Biochemist: How does a helical binder grip exposed strands, where greasy methionine and leucine side chains lie among charges and backbone groups that water already satisfies? That is the problem this Mop domain-containing protein poses for an 80-residue minibinder.

Target: MQTYRIARAAQLLGVSDDTVRRWIEQGLLPVTDAVPAEIPGDAVAERAVALAEEAKSAGDVLSSARNRFVGIVTRVQIDGLMAQVDIQSGPHRVVSLMSAEAARELHLGVGALATASVKATQVVVEVPKG

Starting binder: SALLEQKIRESRAVLARMKRKAEAGEDPRAVEQEFIDEAQVIFNEFVAGPGVTAAMEATLFREQARMAAELHDHQVRLRS

Backbone model:
Amino acid sequence: MQTYRIARAAQLLGVSDDTVRRWIEQGLLPVTDAVPAEIPGDAVAERAVALAEEAKSAGDVLSSARNRFVGIVTRVQIDGLMAQVDIQSGPHRVVSLMSAEAARELHLGVGALATASVKATQVVVEVPKG
Amino acid sequence: SALLEQKIRESRAVLARMKRKAEAGEDPRAVEQEFIDEAQVIFNEFVAGPGVTAAMEATLFREQARMAAELHDHQVRLRS
Repeated sequence: MQTYRIARAAQLLGVSDDTVRRWIEQGLLPVTDAVPAEIPGDAVAERAVALAEEAKSAGDVLSSARNRFVGIVTRVQIDGLMAQVDIQSGPHRVVSLMSAEAARELHLGVGALATASVKATQVVVEVPKG
Repeated sequence: SALLEQKIRESRAVLARMKRKAEAGEDPRAVEQEFIDEAQVIFNEFVAGPGVTAAMEATLFREQARMAAELHDHQVRLRS
């Protein structure tokens, strides 16, 4: 079972260390027997999903759907027949290559609202070494 | 870098395959789009790699753009 120290769990959940400590005190996150305390990875995952559902209900942020990332165009570079388009979706930089024609047809410019989509088959999953 | 050189080689292999598809009479716009699609997969793998700088990204993009132009020119010559 993968487990995480409080600081790492906070980083993964996008909250402060104090917030994670409060959730543990409130019984919203379990801890292992380890010293210092660690949080089970499946509990971190459940909390991440719950936070995402809470944010949608509150209308606090632009919602991203499965493999879709709403963001702002930060760069458009055209070279001959190809274009590179960068989209900033929250903390994530997403890079797209397309034809120069497609970039022009979409009227992509820096500051434009755009959504990046990734086919499920093109999502690469990497696991850090233990 | 070795990773940059590897991705350039992979992109050139895609170009060779697309040229063969063009010679076999496949739709020129579909062939060009397939090159761009495969180049994007290679580019995404590259930028996810450790130690990749903006200069290295620019180099790979420029090389892939040159290959797209080469494919286009090849297809124009096939039609003439």

Structural biologist: Every structure and outcome here is predicted, and none is measured. Each mutant is built on and compared with the template, the best design so far. The residues we discuss from 75 upward are the target's; lower numbers are the binder's.

Biochemist: In binder helix 3, F61 lies against target Q77, D79, M82, A83, Q84 and L97, and A68 against M82. How's binding affected by F to W at position 61 with A to S at 68?

Structural biologist: Very negatively, the predictions say, and no reliable pose emerges. Tryptophan may be too bulky, or serine too polar beside methionine.

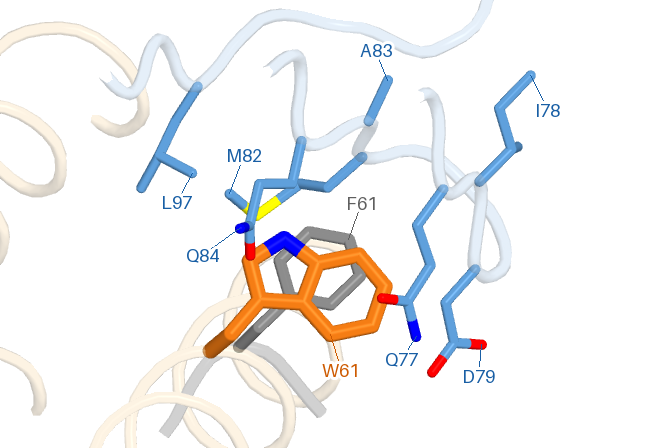
F to W at 61 near target M82, Q84 and L97, with the old side chain gray, the new orange and target residues blue. The close-ups each come from a single predicted structure, whose polar contacts are dashed; some don't hold up in repeat predictions, and the text doesn't count them.

Biochemist: At those same contacts, can F to H at position 61 with A to G at 68 be regarded as beneficial?

Structural biologist: No, it is predicted to be highly detrimental, leaving the placement uncertain. Histidine is more polar and glycine loosens helices; either could be responsible.

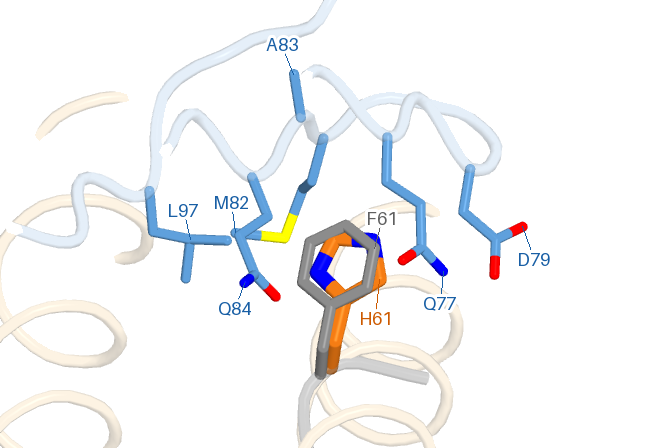
F to H at 61, near target M82, Q84 and L97.

Biochemist: E57, in helix 3, forms a salt bridge with target R93. Does E to A at position 57 strengthen or weaken the complex?

Structural biologist: It greatly weakens the modelled complex, and no clear pose remains. This is a lone substitution, so the charge pair probably matters.

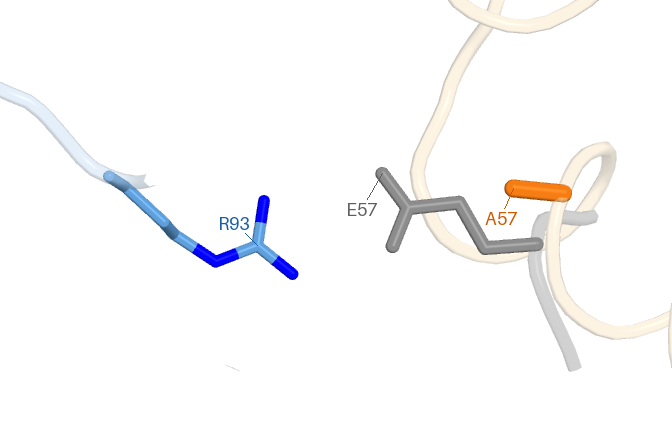
E to A at 57, beside target R93.

Biochemist: Q40, in helix 2, touches target L97; A65, in helix 3, touches D79 and M82. How does Q to S at position 40 with A to E at 65 change affinity?

Structural biologist: It is expected to lower it. The geometry is unresolved, but glutamate could repel D79, and serine may fall short of L97.

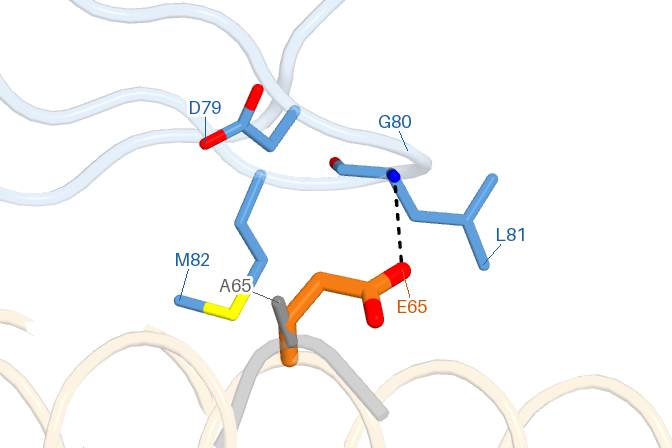
A to E at 65, near target D79 and M82.

Biochemist: A turn beyond A65, A69 grazes target loop residue L81. How's binding affected by A to I at both positions 65 and 69?

Structural biologist: Predicted binding suffers badly. Without a trustworthy pose, I can only suggest that branched side chains crowd this close approach.

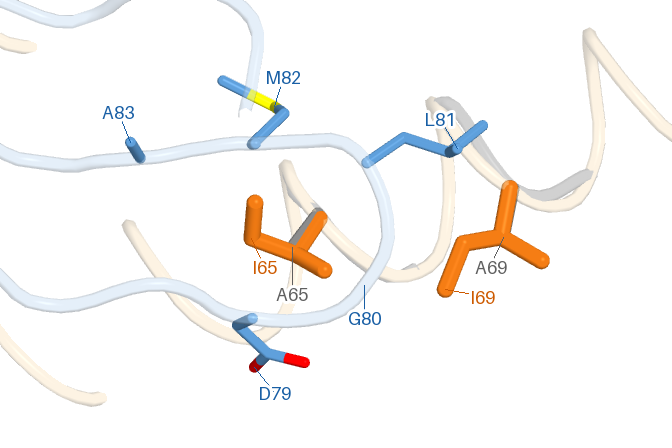
A to I at 65 and 69, laid onto the template's pose near target D79, L81 and M82.

Biochemist: I36, in helix 2, rests on target M98 and S99. Is I to L at position 36 with A to I at 65 beneficial?

Structural biologist: No, it is computed to be very detrimental, with no settled placement. Isoleucine at 65 is again a suspect, though never tested alone.

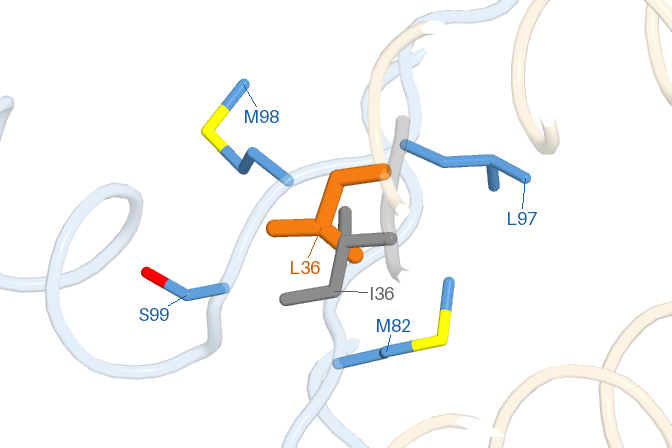
I to L at 36, near target L97, M98 and S99.

Biochemist: Does I to F at position 36, by target M98, with F to L at 61, by M82 and L97, strengthen or weaken the complex?

Structural biologist: It sharply weakens the predicted complex, whose arrangement becomes uncertain. A ring might crowd position 36, while leucine might underfill 61.

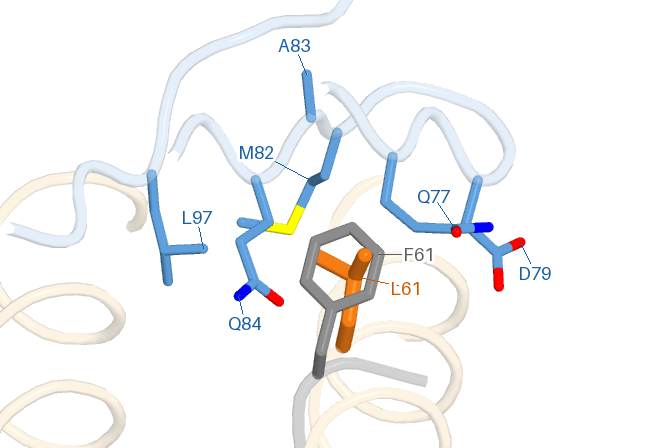
F to L at 61, near target M82, Q84 and L97.

Biochemist: Q40 touches target L97, while A58, in helix 3, has no consistent partner. How does Q to N at position 40 with A to D at 58 change affinity?

Structural biologist: It raises predicted affinity, and both substitutions enter the template. N40 keeps the L97 contact and hydrogen-bonds to its backbone, D58 forms a salt bridge with R75, and binder N44 bonds to the V95 backbone. These polar links plausibly help, but the credit can't be divided.

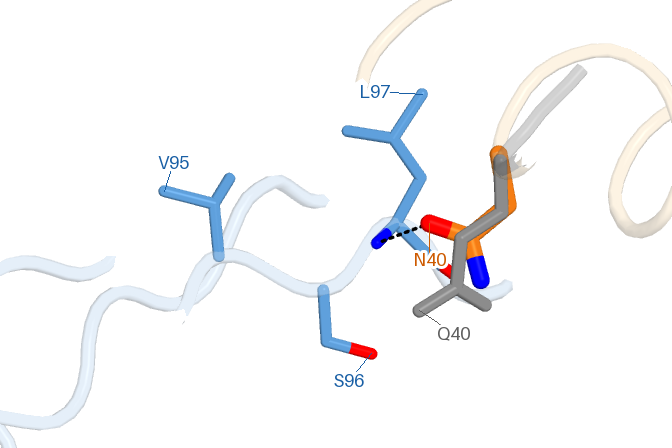
Q to N at 40, beside target V95, S96 and L97.

Biochemist: A68 offers target M82 just a methyl group. How's binding affected by A to L at position 68?

Structural biologist: Positively, in the model, so L68 joins the template. It reaches both L81 and M82; binder F35 also gains contact with M82, while A65 loses it. Burying more nonpolar surface likely explains the gain.

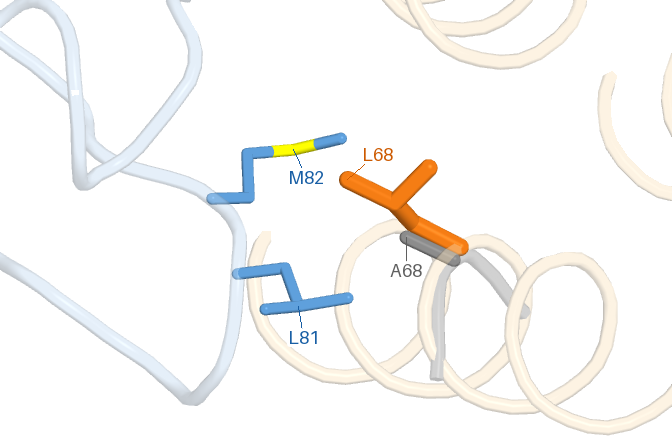
A to L at 68, beside target L81 and M82.

Biochemist: F43, in helix 2, covers target Q84, V95 and L97, adjoining F61's patch, which now includes I78. Is F to S at position 43 with F to I at 61 beneficial?

Structural biologist: No, it is predicted to be severely detrimental, and no dependable pose appears. Removing both rings probably strips away much of the hydrophobic contact.

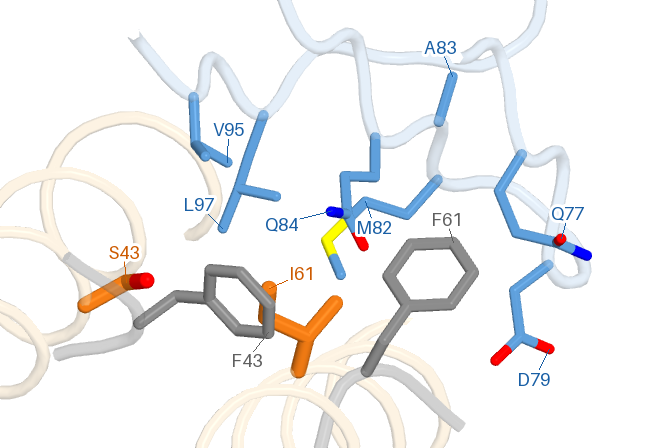
F to I at 61 and F to S at 43, near target M82, Q84, V95 and L97.

Biochemist: A65 now contacts only target D79. Does A to H at position 65 strengthen or weaken the complex?

Structural biologist: It weakens the computed complex greatly, leaving no credible placement. As the only substitution, it suggests there is little room here.

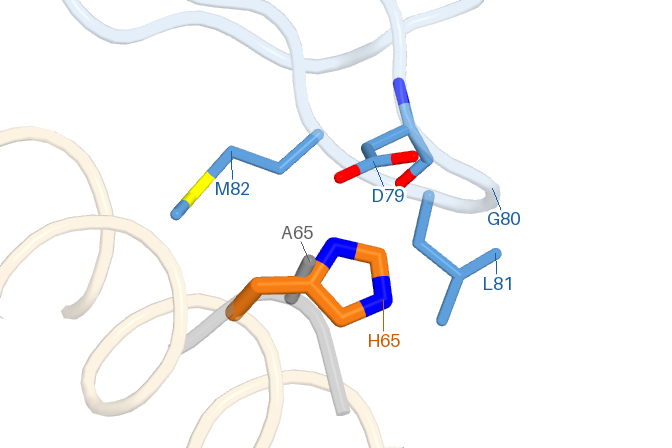
A to H at 65, near target D79, G80 and M82.

Biochemist: D58 pairs with target R75. How does D to Q at position 58 change affinity?

Structural biologist: Predicted affinity is about unchanged, and the template keeps D58. Glutamine hydrogen-bonds to R75 and Q77, binder R62 gains a salt bridge with D79, and F61 leaves I78. The new links may offset the lost charge pair.

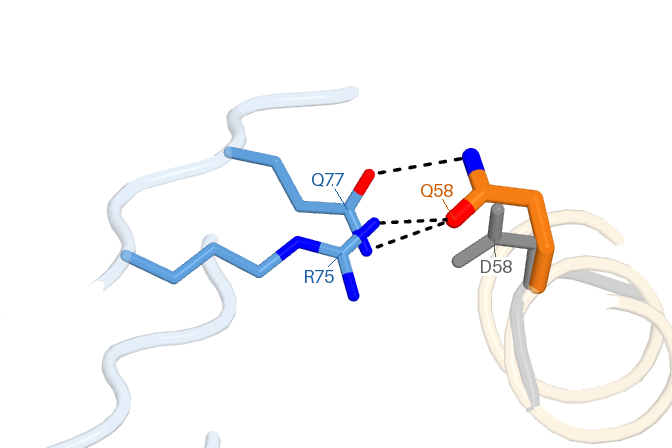
D to Q at 58, beside target R75 and Q77.

Biochemist: A39, in helix 2, skims target M82 and L97, while L68 covers L81 and M82. How's binding affected by A to L at position 39 with L to V at 68?

Structural biologist: Negatively, by prediction. L39 still only skims its neighbours, and V68 hardly reaches L81 or M82. Binder A65 regains M82 as F35 loses it. Valine's shorter reach is a plausible cause.

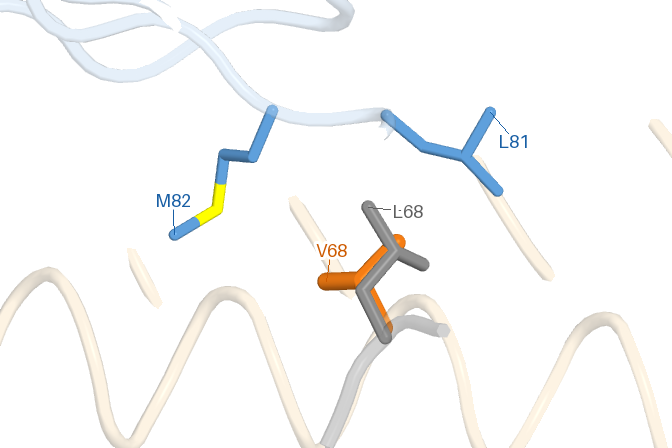
L to V at 68, beside target L81 and M82.

Biochemist: N40 bonds to the target's L97 backbone, and V47, also in helix 2, brushes R93. Can N to Q at position 40 with V to R at 47 be regarded as beneficial?

Structural biologist: Yes, modelled binding benefits, and both go into the template. Q40 bonds to the V95 and L97 backbones and lies against S96 and L97. R47 rests on V95 and bonds to R93's backbone, despite their like charges. Elsewhere, I36 gains L97 and A65 regains M82, while N44's bond and the F43–Q84 and F61–I78 contacts disappear. The added backbone bonds may outweigh those losses, though neither substitution is isolated.

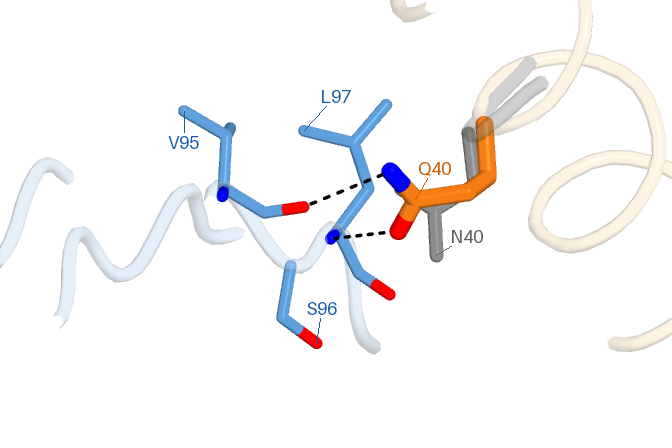
N to Q at 40, beside target V95, S96 and L97.

Biochemist: R29, in helix 2, forms a salt bridge with target E101, and F61 holds its original patch. Does R to V at position 29 with F to I at 61 strengthen or weaken the complex?

Structural biologist: It weakens the predicted complex. V29 has no lasting partner, I61 keeps only Q84 and L97, and binder Q64 leaves M82. Both the missing charge pair and the thinner packing could contribute.

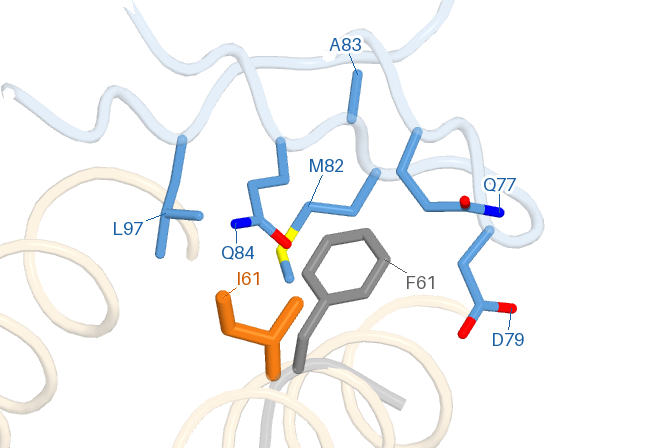
F to I at 61, near target M82, Q84 and L97.

Biochemist: N44, in helix 2, now just grazes target V95. How does N to V at position 44, with F to Y at 61 in that same patch, change affinity?

Structural biologist: It is expected to lower it greatly. Y61 keeps the ring's contacts and adds hydrogen bonds to D79 and the backbones of Q77, M82 and Q84, while V44 brushes Q122 and V124. Binder I36, Q64 and A65 each lose a contact. The contacts don't readily explain so large a drop, though burying a hydroxyl may be costly.

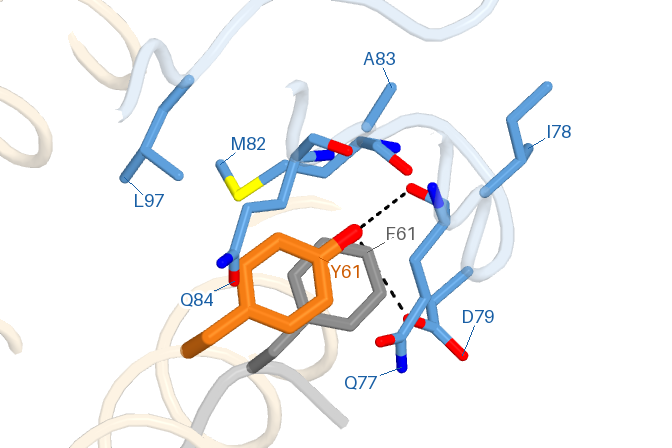
F to Y at 61, near target Q77, D79, M82 and Q84.

Biochemist: F35, in helix 2, currently has no stable target contact. How's binding affected by F to L at position 35?

Structural biologist: Predicted binding isn't, really, and F35 stays. Leucine finds no partner either, and although A65 loses M82, position 35 seems peripheral.

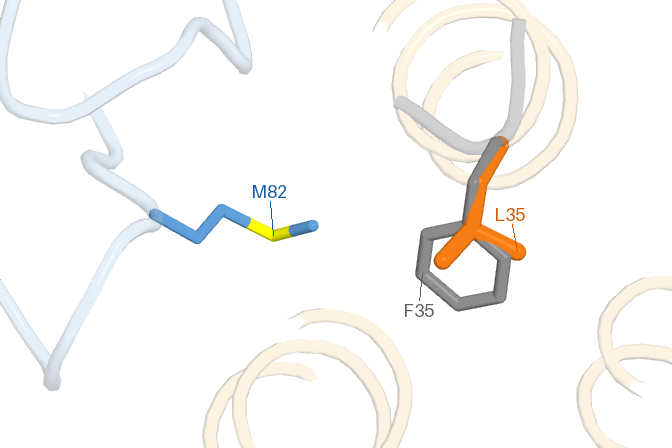
F to L at 35, near target M82.

Biochemist: Q40 bonds to the target backbone at V95 and L97, and L68 covers L81 and M82. Is Q to I at position 40 with L to A at 68 beneficial?

Structural biologist: No, it is computed to be strongly detrimental, with no convincing pose. Isoleucine's side chain cannot hydrogen-bond and alanine covers less surface, so both may hurt.

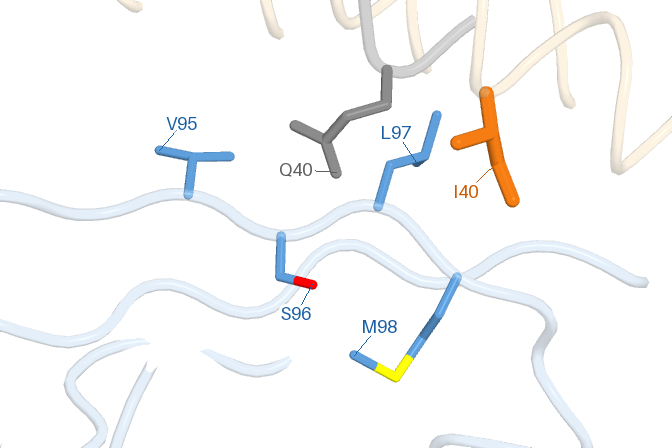
Q to I at 40, near target V95, S96 and L97.

Biochemist: Which design comes out best overall?

Structural biologist: The template carrying R47, D58 and L68, with glutamine back at 40. It is predicted to bind far better than the start, with a confidently modelled interface.

Its sequence: SALLEQKIRESRAVLARMKRKAEAGEDPRAVEQEFIDEAQVIFNEFRAGPGVTAAMEDTLFREQARMLAELHDHQVRLRS

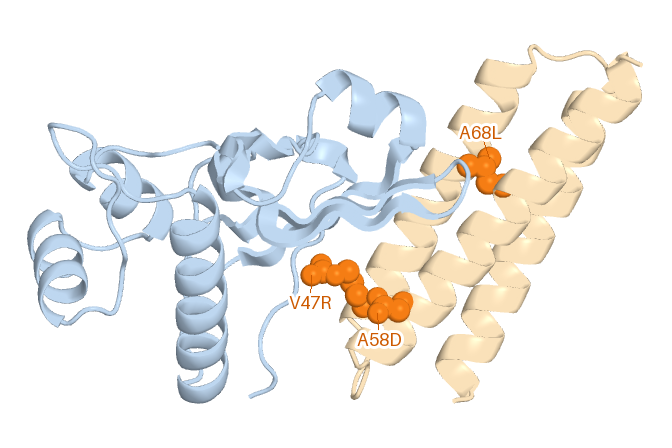
The final complex, with the target pale blue, the binder pale orange and side chains that differ from the start as orange spheres.

Biochemist: So what does this target want from a binder?

Structural biologist: The predictions favor a nonpolar centre: phenylalanine at 61 against target M82 and L97, leucine at 68 over L81 and M82, and I36 and F43 along the strand from V95 to S99. Glutamine at 40 and arginine at 47 supply hydrogen bonds to the target backbone. Around these, E57 pairs with R93, R29 with E101, and either aspartate or glutamine at 58 meets R75.

They disfavor removing the acid at 57, enlarging alanine at 65 or shortening leucine at 68. Every mutant replacing F61 also fares worse, even with extra hydrogen bonds, though each carries a second substitution that may share the blame.